The target was a NIPSNAP domain-containing protein from Pseudomonadota.

Target sequence: MHQQPKDSILSQIFIELYSYRPAWIALQPDERARFSDGVQAALVELTSNGVEVIGWGFNDLEADRRAPYDFFCIYRVPSFEFQRAFDDAVAASGWHDFFEQHSVSGALAAPAEILAANVALRRPEPHA

Starting nanobody (VHH), numbered sequentially along the chain: QVQLQESGGGLVEAGGSLRLSCLGSGLTPATVAMGWFRQAPGKEREFVASINYIFDTTNYADSVKGRFTISRDNAKNTVYLQMSSLKPEDTAVYYCAGKSFFLPQVWGQGTQVTVSS

A model of the two together, with the target as the first chain:
Amino acid sequence: MHQQPKDSILSQIFIELYSYRPAWIALQPDERARFSDGVQAALVELTSNGVEVIGWGFNDLEADRRAPYDFFCIYRVPSFEFQRAFDDAVAASGWHDFFEQHSVSGALAAPAEILAANVALRRPEPHA
Amino acid sequence: QVQLQESGGGLVEAGGSLRLSCLGSGLTPATVAMGWFRQAPGKEREFVASINYIFDTTNYADSVKGRFTISRDNAKNTVYLQMSSLKPEDTAVYYCAGKSFFLPQVWGQGTQVTVSS
Repeated sequence: MHQQPKDSILSQIFIELYSYRPAWIALQPDERARFSDGVQAALVELTSNGVEVIGWGFNDLEADRRAPYDFFCIYRVPSFEFQRAFDDAVAASGWHDFFEQHSVSGALAAPAEILAANVALRRPEPHA
Repeated sequence: QVQLQESGGGLVEAGGSLRLSCLGSGLTPATVAMGWFRQAPGKEREFVASINYIFDTTNYADSVKGRFTISRDNAKNTVYLQMSSLKPEDTAVYYCAGKSFFLPQVWGQGTQVTVSS
């Protein structure tokens, strides 16, 4: 049995989906500003540690099949092990007191690879 | 990269005082909090005190409340732990730790505090 080529994209894509919690809205503007200044400095440092900040964005209100989140953050991280450490650091920073997080992550694959996997899915056993 | 170095440990008689220092290098606005932990022989590392840089609040373990004070001097990039009314059960290696947004927590090498009866 031969495994997939090991020289596929090895970088891990990590997408954070965020909703504002009431606690964020209740903060004083100077508290929000200090928090945000710290986050900006952390993003700069993350790129020095091998993280590519692909981008942050607001979730379009009028999008068809819109996921129920306010904004999103997209990163390429050097490994799943790094991603776990990144997740732990986000949790420890107090970020989740103010923002509810859900995530999507995985190694990038060619569309043909995903389509082939979709075709190969096993069918349910017939009912006797 | 953030690096932390503790100093000020030593041997002190019960009832005495010590001031520990934690010199930080490479600190940035990403720093959320600085704190002190301790580990006695054969025991788990435990929280002692912290100072939150975002909300300007301090927090202490119950076992040290009223006896220990955490403070900072931003001009010197230094965090202090003033320890008073020391007891033999305060004997431990004391570690400085730094917590930052989205980054791994950073630890110092530790400084020994020994409180003699």

All structures and outcomes reported here were computed with a structural model, and although plausible, they have not been tested by experiment.

## Mutant 1

The starting binder received four edits: Pro29 to Gln in CDR1, Ile54 to Leu and Phe55 to Thr in CDR2, and Phe101 to Ile in CDR3. Predicted binding was greatly reduced, and the starting design remained the running best.

Originally, Pro29 lay against target Ala41, while Ile54 touched target Phe35 and made a backbone hydrogen bond to target Arg34. Phe55 rested on target Glu31 and Phe98, and Phe101 covered target Phe35, Gly38, Val39 and Ser93. The mutant could not be placed reliably on the target. Removing two aromatic rings probably cost nonpolar contact, although no edit could be blamed individually.

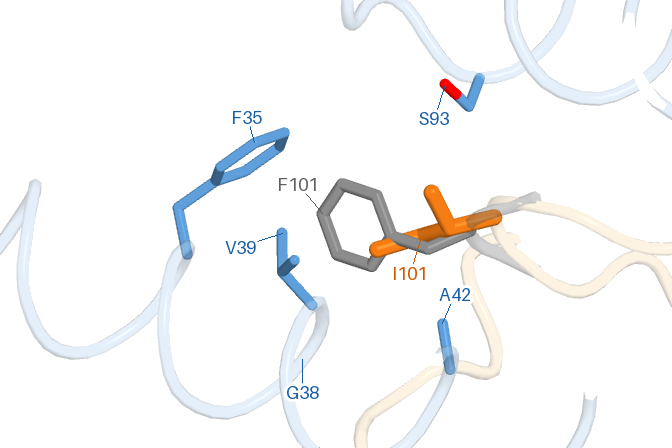
Phe101 to Ile near target Phe35, Gly38, Val39, Ala42 and Ser93, with the old side chain in gray, the new one in orange and target residues in blue. Dashes in these pictures mark polar contacts in a single prediction; the text goes by what most predictions agree on, which may be fewer bonds.

## Mutant 2

Ser100 to Arg, a single edit in CDR3, came out ahead in the prediction and became the running best.

The serine had only grazed target Ala89 and Ser93, whereas the long, positively charged arginine formed a salt bridge with target Glu45. Nearby, binder Lys99 gained contact with target Ser93, and binder Leu103 with target Ala42. The charge pair and the closer fit of the loop were both plausible sources of the gain.

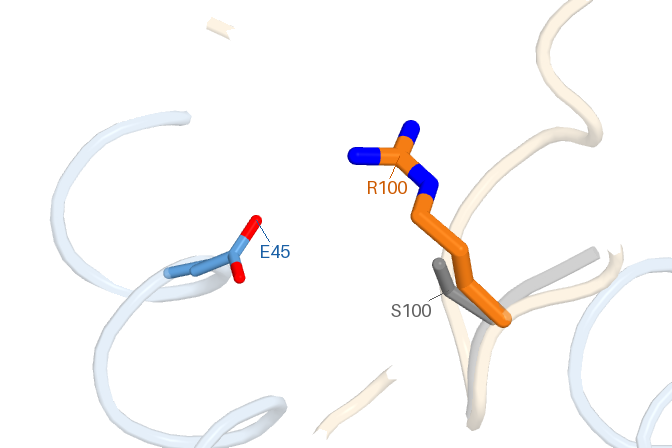
Ser100 to Arg, shown with target Glu45.

## Mutant 3

Ala33 to Arg in CDR1 was combined with Lys99 to Ile in CDR3. Predicted affinity increased, and both edits were carried forward.

Ala33 had made no consistent contact, but Arg33 hydrogen-bonded to the backbone of target Ala92. Lys99 had previously bonded to that same backbone and touched target Ser93; Ile99 kept only a nonpolar contact with target Ala92. The hydrogen bond thus passed from one loop to the other. Binder Val32 also settled against target Ser93, and binder Phe102 reached target Leu43. The contributions of the two edits could not be separated.

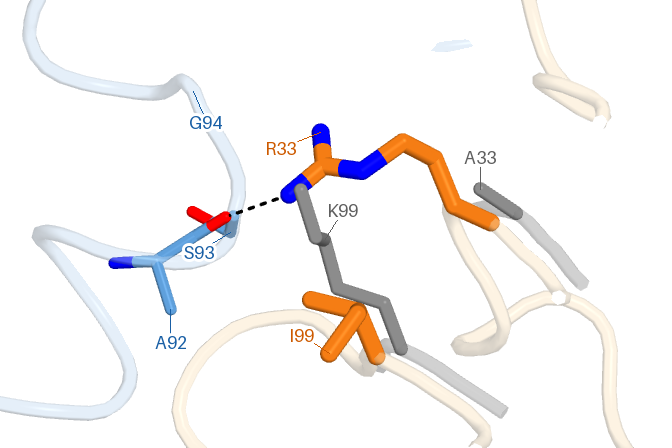
Lys99 to Ile and Ala33 to Arg beside target Ala92, Ser93 and Gly94.

## Mutant 4

With Pro29 to Ile and Phe102 to Leu, the modelled interface deteriorated sharply, and mutant 3 remained the running best.

Pro29 had touched target Ala41. Phe102, in CDR3, had occupied a hydrophobic pocket formed by target Val39, Ala42, Leu43, Leu46, Phe86, Val90 and Trp95. No dependable binding arrangement emerged for the mutant. Leucine is smaller than phenylalanine and may have left the pocket underfilled, but losing the rigid proline could also have disturbed CDR1.

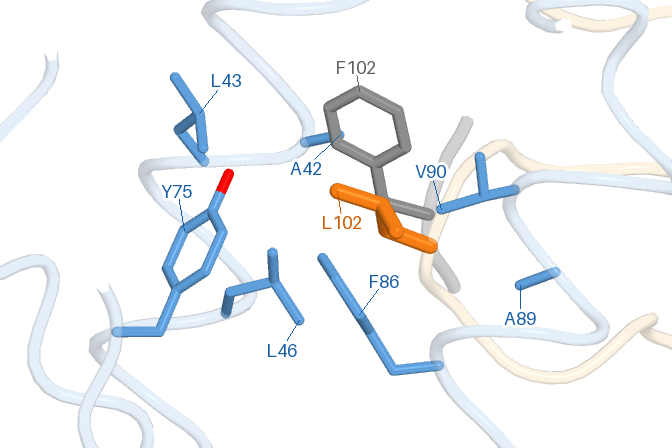
Phe102 to Leu, overlaid on the earlier design's pose, with target residues including Leu43, Leu46, Phe86 and Val90.

## Mutant 5

Arg33 to Thr together with Phe101 to Trp was predicted to impair binding severely. Neither edit was kept.

The model found no convincing position for this binder. Threonine was probably too short to reproduce the hydrogen bond from Arg33 to the backbone of target Ala92. Phe101 had lain over target Gly38, where the absence of a side chain lets a ring sit close to the helix, and the larger indole may not have fitted there.

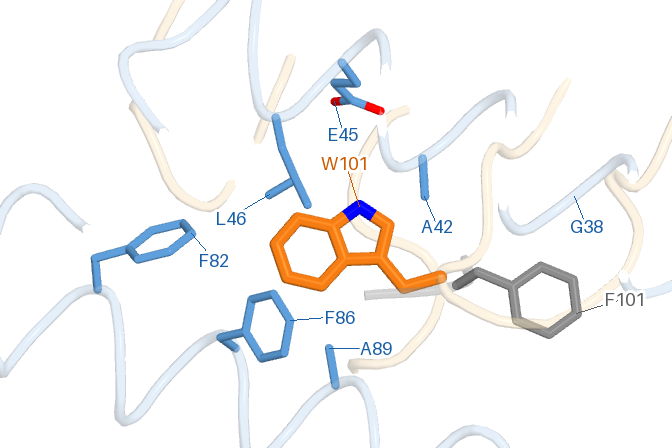
Phe101 to Trp, with target residues including Gly38, Ala42, Leu46 and Phe86.

## Mutant 6

Two CDR1 edits, Ala30 to Leu and Arg33 to Phe, put this mutant far behind in the prediction, and it was discarded.

Ala30 had sat against target Ala41 and Ala42, a meeting of small side chains that probably left little room for leucine. Phenylalanine at binder position 33 could not donate the side-chain hydrogen bond that arginine had made to target Ala92. Both explanations were tentative, because the mutant's placement was uncertain.

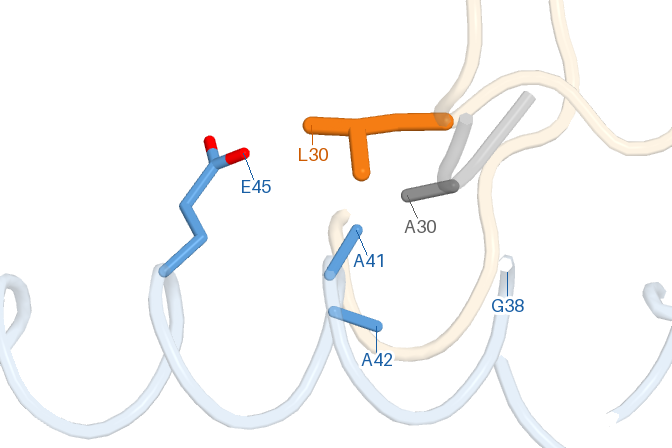
Ala30 to Leu, overlaid on the earlier design's pose, near target Gly38, Ala41, Ala42 and Glu45.

## Mutant 7

The edits were Arg33 to Glu, Phe55 to Tyr, Arg100 to Ser and Phe102 to Ser. Predicted affinity decreased steeply, leaving the running best unchanged.

No reliable complex was obtained. The edits removed the arginines that had bonded to target Ala92 and Glu45, and replaced the ring in the hydrophobic pocket with a small polar group. They also added a hydroxyl to the binder ring that had contacted target Leu27, Glu31 and Phe98. Any of these changes could have contributed.

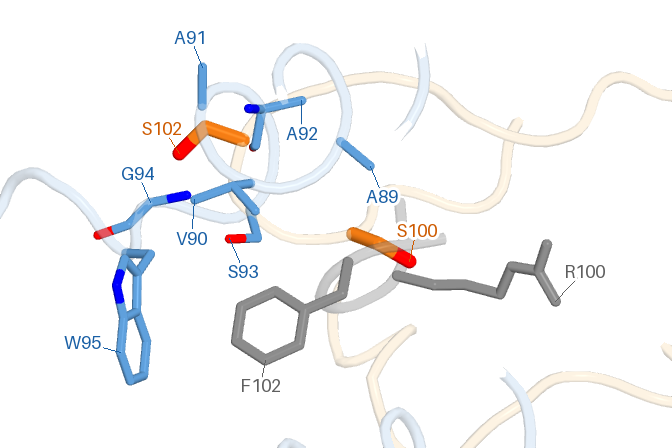
Phe102 to Ser and Arg100 to Ser, overlaid on the earlier design's pose, with the target segment from Ala89 to Trp95.

## Mutant 8

Val32 to Leu in CDR1 was paired with Phe102 to His. The pair came out far behind the running best in the prediction and was not retained.

Val32 had rested on target Ser93, and Phe102 had filled the pocket around target Leu46, Phe86 and Val90. The new contacts could not be assigned with confidence. Histidine preserves a flat ring, but its polar nitrogens are costly to bury without hydrogen-bond partners, so it may have suited this pocket poorly. An effect of the larger Leu32 could not be excluded.

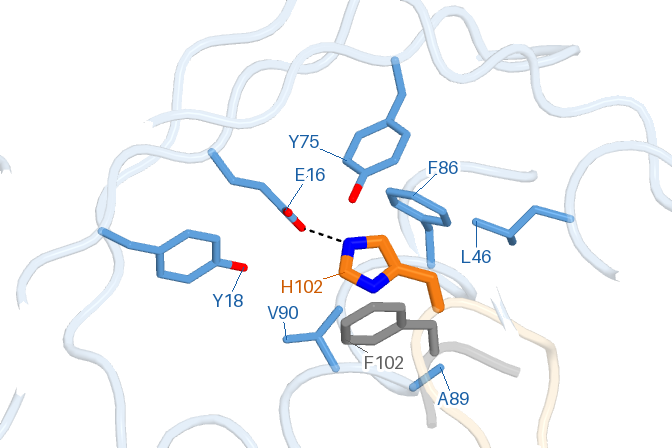
Phe102 to His, with target residues including Leu46, Tyr75, Phe86 and Val90.

## Mutant 9

Phe55 to Met, alone in CDR2, reduced predicted binding, and mutant 3 stayed the running best.

Methionine preserved the contacts with target Leu27 and Glu31 but lost the one with target Phe98. This suggested that a flexible hydrophobic chain covered the patch less completely than a broad aromatic ring.

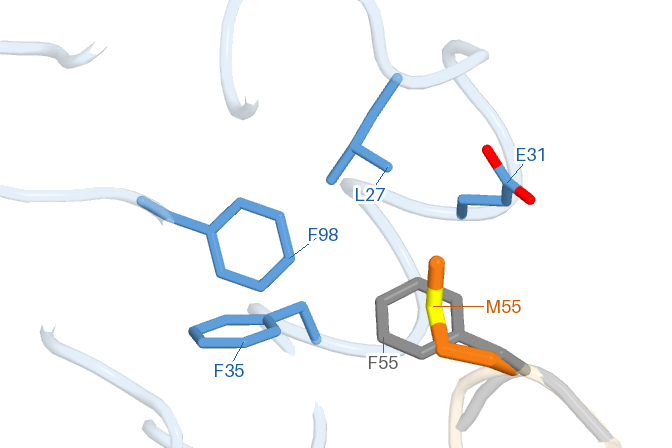
Phe55 to Met among target Leu27, Glu31, Phe35 and Phe98.

## Mutant 10

This mutant carried Val32 to Pro and Arg33 to Ile in CDR1, Tyr53 to Leu in CDR2, and Gln105 to Pro in CDR3. The modelled interface improved, and all four edits entered the running best.

Ile33 gave up the hydrogen bond to target Ala92 and leaned on target Ser93, which Pro32 now only brushed. Binder position 53 made no persistent contact before or after, and Pro105 lost the glutamine's marginal contact with target Ala92.

Several changes appeared at unedited binder residues. Phe101 gained a backbone-to-backbone hydrogen bond with target Val90 and contact with target Ala42, while Phe55 reached target Phe35. In exchange, Pro29 left target Ala41, Phe102 left target Trp95, and Ile54 lost its hydrogen bond to target Arg34. The salt bridge from Arg100 to target Glu45 also faded to a light contact. The prolines may have stiffened the loops in a favorable shape, but no single edit could be credited.

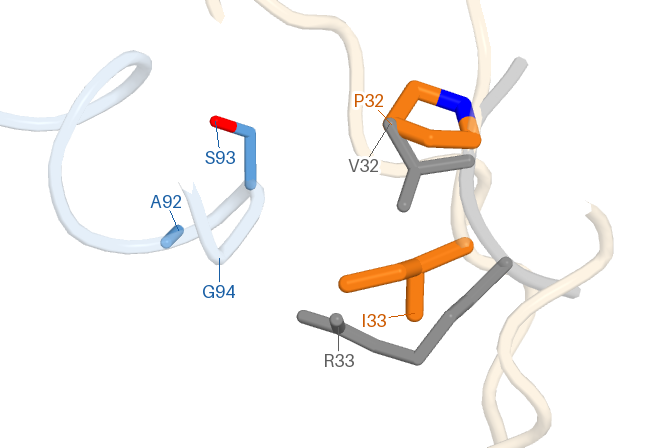
Arg33 to Ile and Val32 to Pro beside target Ala92, Ser93 and Gly94.

## Mutant 11

Pro29 to Lys, Arg100 to Lys, Phe101 to Met and Leu103 to Ser together lowered predicted affinity greatly. Mutant 10 remained the running best.

The model could not settle on a bound arrangement. Pro29 and Arg100 had touched the target only lightly. Phe101, however, had spanned a broad surface that included target Phe35, Val39 and Trp95, and Leu103 had lain against target Glu45, Asn49 and Phe82. Losing nonpolar bulk at these two CDR3 positions was a likely, though unisolated, cause.

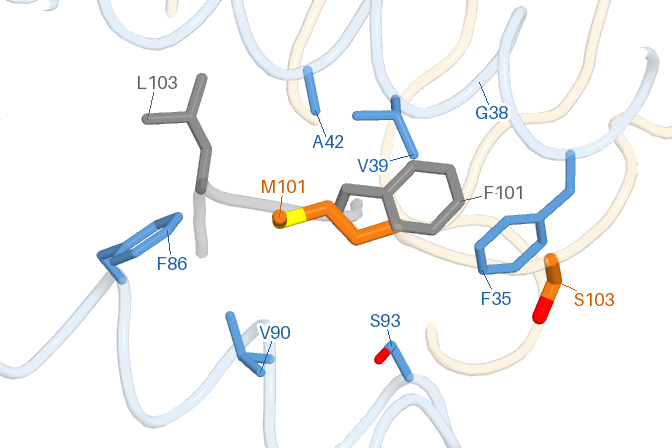
Phe101 to Met and Leu103 to Ser, with target residues including Phe35, Val39, Ala42 and Phe86.

## Mutant 12

Pro32 to Val, a reversion, was combined with Arg100 to Glu. Predicted binding was strongly reduced, and both edits were dropped.

Glu100 placed a negative charge close to target Glu45, where repulsion would be expected. Val32 regained contact with target Ser93, as did binder Pro29 with target Ala41. However, binder Ile33 lost target Ser93, binder Phe55 lost target Glu31, and the backbone bond from binder Phe101 to target Val90 disappeared. Repulsion and a shift of the loops may both have played a part.

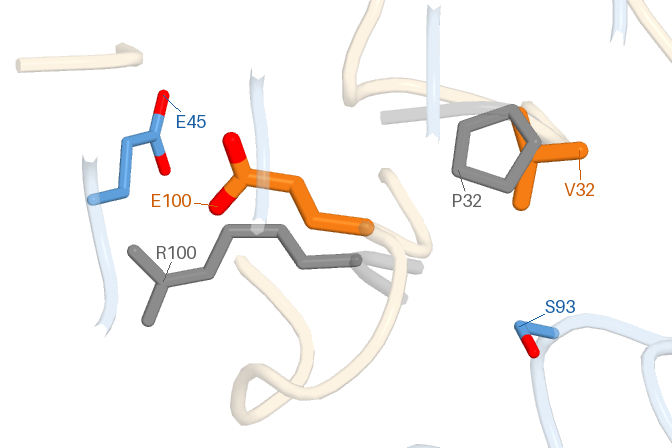
Arg100 to Glu and Pro32 to Val, shown with target Glu45 and Ser93.

## Mutant 13

Ile54 to Leu, Phe101 to Trp, Phe102 to Leu and Leu103 to Asn were introduced together. The modelled interface deteriorated markedly, so none was carried forward.

Ile54 had contacted target Arg34 and Phe35, and the other three residues had formed the hydrophobic core of the CDR3 interface. Enlarging one, shrinking the next and making the third polar probably spoiled the fit. As with the earlier mutants containing Trp101 or Leu102, no trustworthy placement was found.

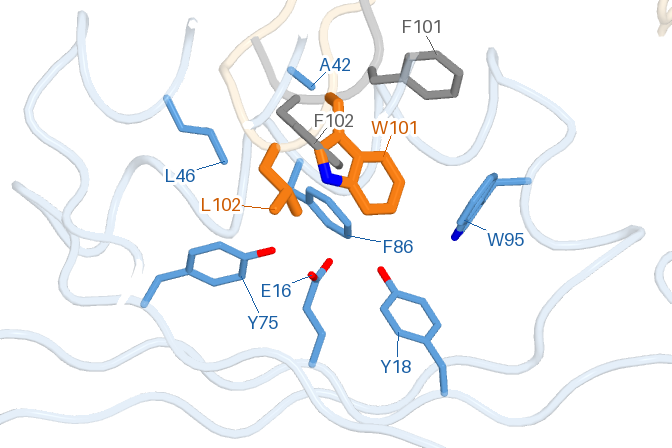
Phe101 to Trp and Phe102 to Leu, with target residues including Ala42, Leu46, Phe86 and Trp95.

## Mutant 14

Thr28 to Ala and Ala30 to Asn in CDR1, with Phe55 to Tyr and Phe102 to Ile, were predicted to impair binding heavily. The running best was unchanged.

Thr28 had been peripheral, only skimming target Glu45. Asparagine added polar bulk where Ala30 had met target Ala41 and Ala42, and tyrosine added a hydroxyl at a largely nonpolar patch. The branched isoleucine was unlikely to fill the pocket as Phe102 had. The mutant's position remained unresolved, so these effects could not be distinguished.

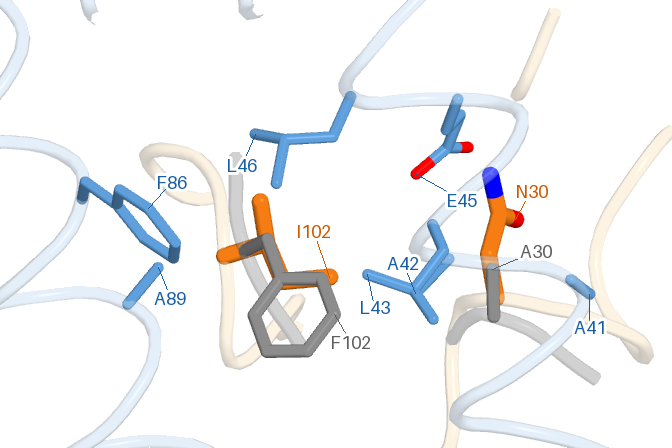
Phe102 to Ile and Ala30 to Asn, overlaid on the earlier design's pose, with target residues including Ala41, Ala42, Leu46 and Phe86.

## Mutant 15

After the single edit Thr28 to Asn, predicted binding was essentially unchanged, and mutant 10 was retained.

Like threonine, asparagine made only glancing contact with target Glu45. Binder Ile54 recovered its backbone hydrogen bond to target Arg34, while binder Leu103 lost contact with target Phe82. The result was consistent with an edge position that accepted either small polar residue.

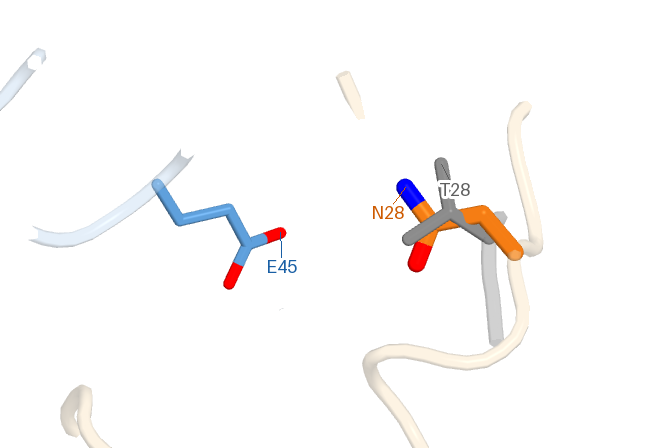
Thr28 to Asn, shown with target Glu45.

## Mutant 16

The combination of Pro29 to Asn, Ile33 to Asp, Arg100 to Lys and Phe101 to Tyr came out far behind in the prediction and was set aside.

Some contacts looked favorable: Asn29 rested on target Gly38, and Lys100 formed a salt bridge with target Glu45. Tyr101 kept the backbone bond to target Val90 and most of the ring's contacts, but lost target Trp95. Asp33 held only loosely to target Ala92, Ser93 and Gly94, and binder Ile54 lost contact with target Arg34. These modest losses did not fully explain the size of the decline, but a salt bridge was evidently not enough to prevent it.

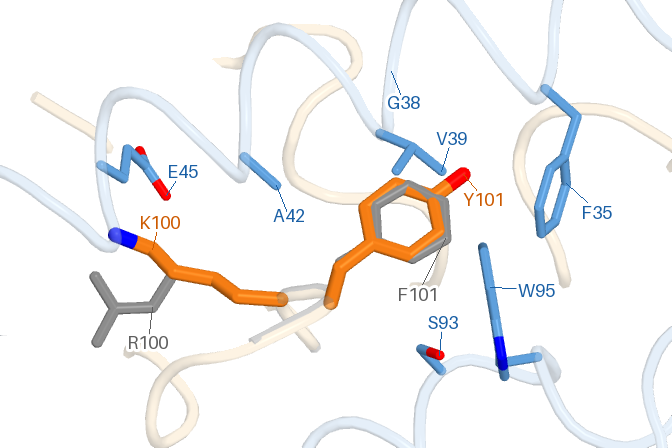
Phe101 to Tyr and Arg100 to Lys, with target residues including Phe35, Val39, Glu45 and Trp95.

## Mutant 17

Arg100 to Val, made alone, caused a large decrease in predicted affinity and was not kept.

Arginine had been only lightly in touch with target Glu45, Ala89 and Ser93, and valine remained near Ala89 alone. Binder Leu103 gained target Leu46, but binder Phe101 lost both its backbone bond to target Val90 and its contact with target Trp95. Arg100 therefore mattered more than its direct contacts implied. Its charge may have complemented target Glu45 at a distance, or the β-branched valine may have distorted the adjoining backbone.

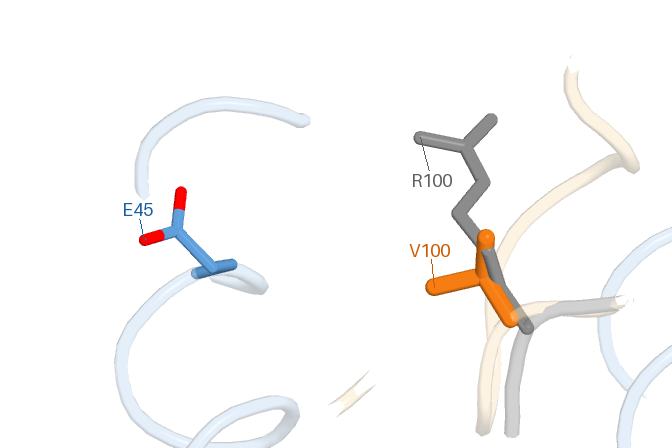
Arg100 to Val, shown with target Glu45.

## Mutant 18

Ala30 to Ser with Phe55 to Leu was predicted to impair binding, and the running best stood.

Ser30 preserved the contacts with target Ala41 and Ala42 and added a hydrogen bond to target Glu45. Leu55 still touched target Glu31 and Phe98 but no longer reached target Leu27 or Phe35. Binder Ile54 regained its backbone bond to target Arg34, while binder Phe101 lost target Trp95. Given the result with Met55, loss of the ring was the likelier cause, although Ser30 was never tested alone.

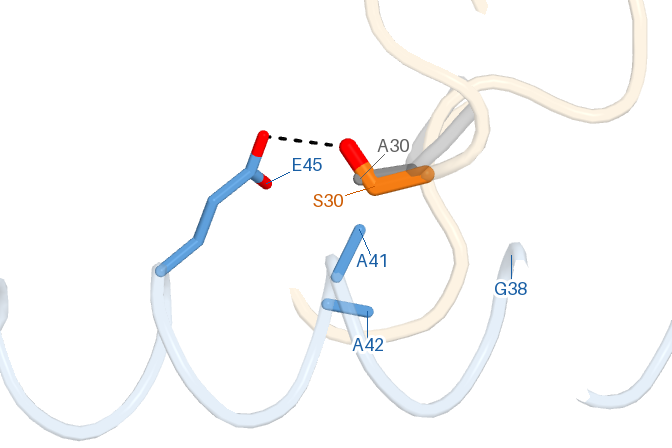
Ala30 to Ser near target Gly38, Ala41, Ala42 and Glu45.

## Final design

Mutant 10 was the best design overall. It came out far ahead of the starting nanobody in the prediction, with an interface modelled at moderate confidence. Its net edits were Val32 to Pro, Ala33 to Ile, Tyr53 to Leu, Lys99 to Ile, Ser100 to Arg and Gln105 to Pro.

Final sequence: QVQLQESGGGLVEAGGSLRLSCLGSGLTPATPIMGWFRQAPGKEREFVASINLIFDTTNYADSVKGRFTISRDNAKNTVYLQMSSLKPEDTAVYYCAGIRFFLPPVWGQGTQVTVSS

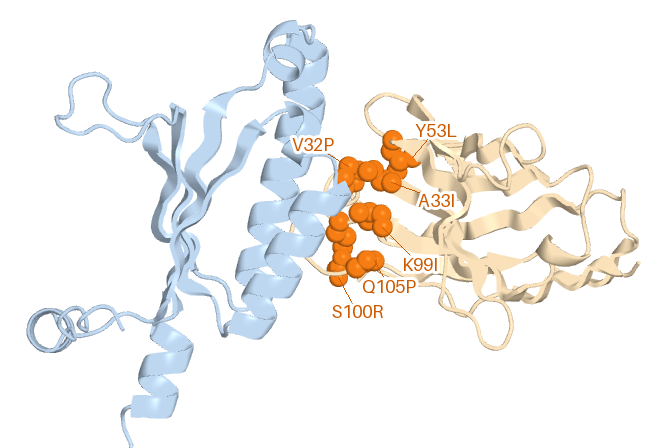
The final complex, with the target in pale blue, the binder in pale orange and side chains that differ from the start as orange spheres.

## What the predictions favored

The predictions favored a mainly hydrophobic interface built on three binder phenylalanines. Phe102 filled the pocket lined by target Val39, Ala42, Leu43, Leu46, Phe86 and Val90. Phe101 lay over target Gly38, between target Phe35, Ala42 and Trp95, and bonded through its backbone to target Val90. Every mutant that replaced either ring fell far behind, although each carried other edits too. Phe55 covered target Leu27, Glu31, Phe35 and Phe98, and neither methionine nor leucine matched that coverage.

Arginine was favored at binder position 100, near target Glu45, and single edits showed it ahead of both serine and valine. Around this core, the best design used nonpolar residues: Ile33 on target Ser93, Ile54 on target Arg34 and Phe35, Ile99 on target Ala92, and Leu103 beside target Phe82. A small residue appeared to suit binder position 30, facing target Ala41 and Ala42, while binder position 28 tolerated a polar exchange.

The predictions argued against replacing the three rings and, less directly, against acidic residues at binder positions 33 and 100, bulk at 30 and polar residues at 103. An added hydrogen bond or salt bridge did not rescue mutants that also lost nonpolar contact.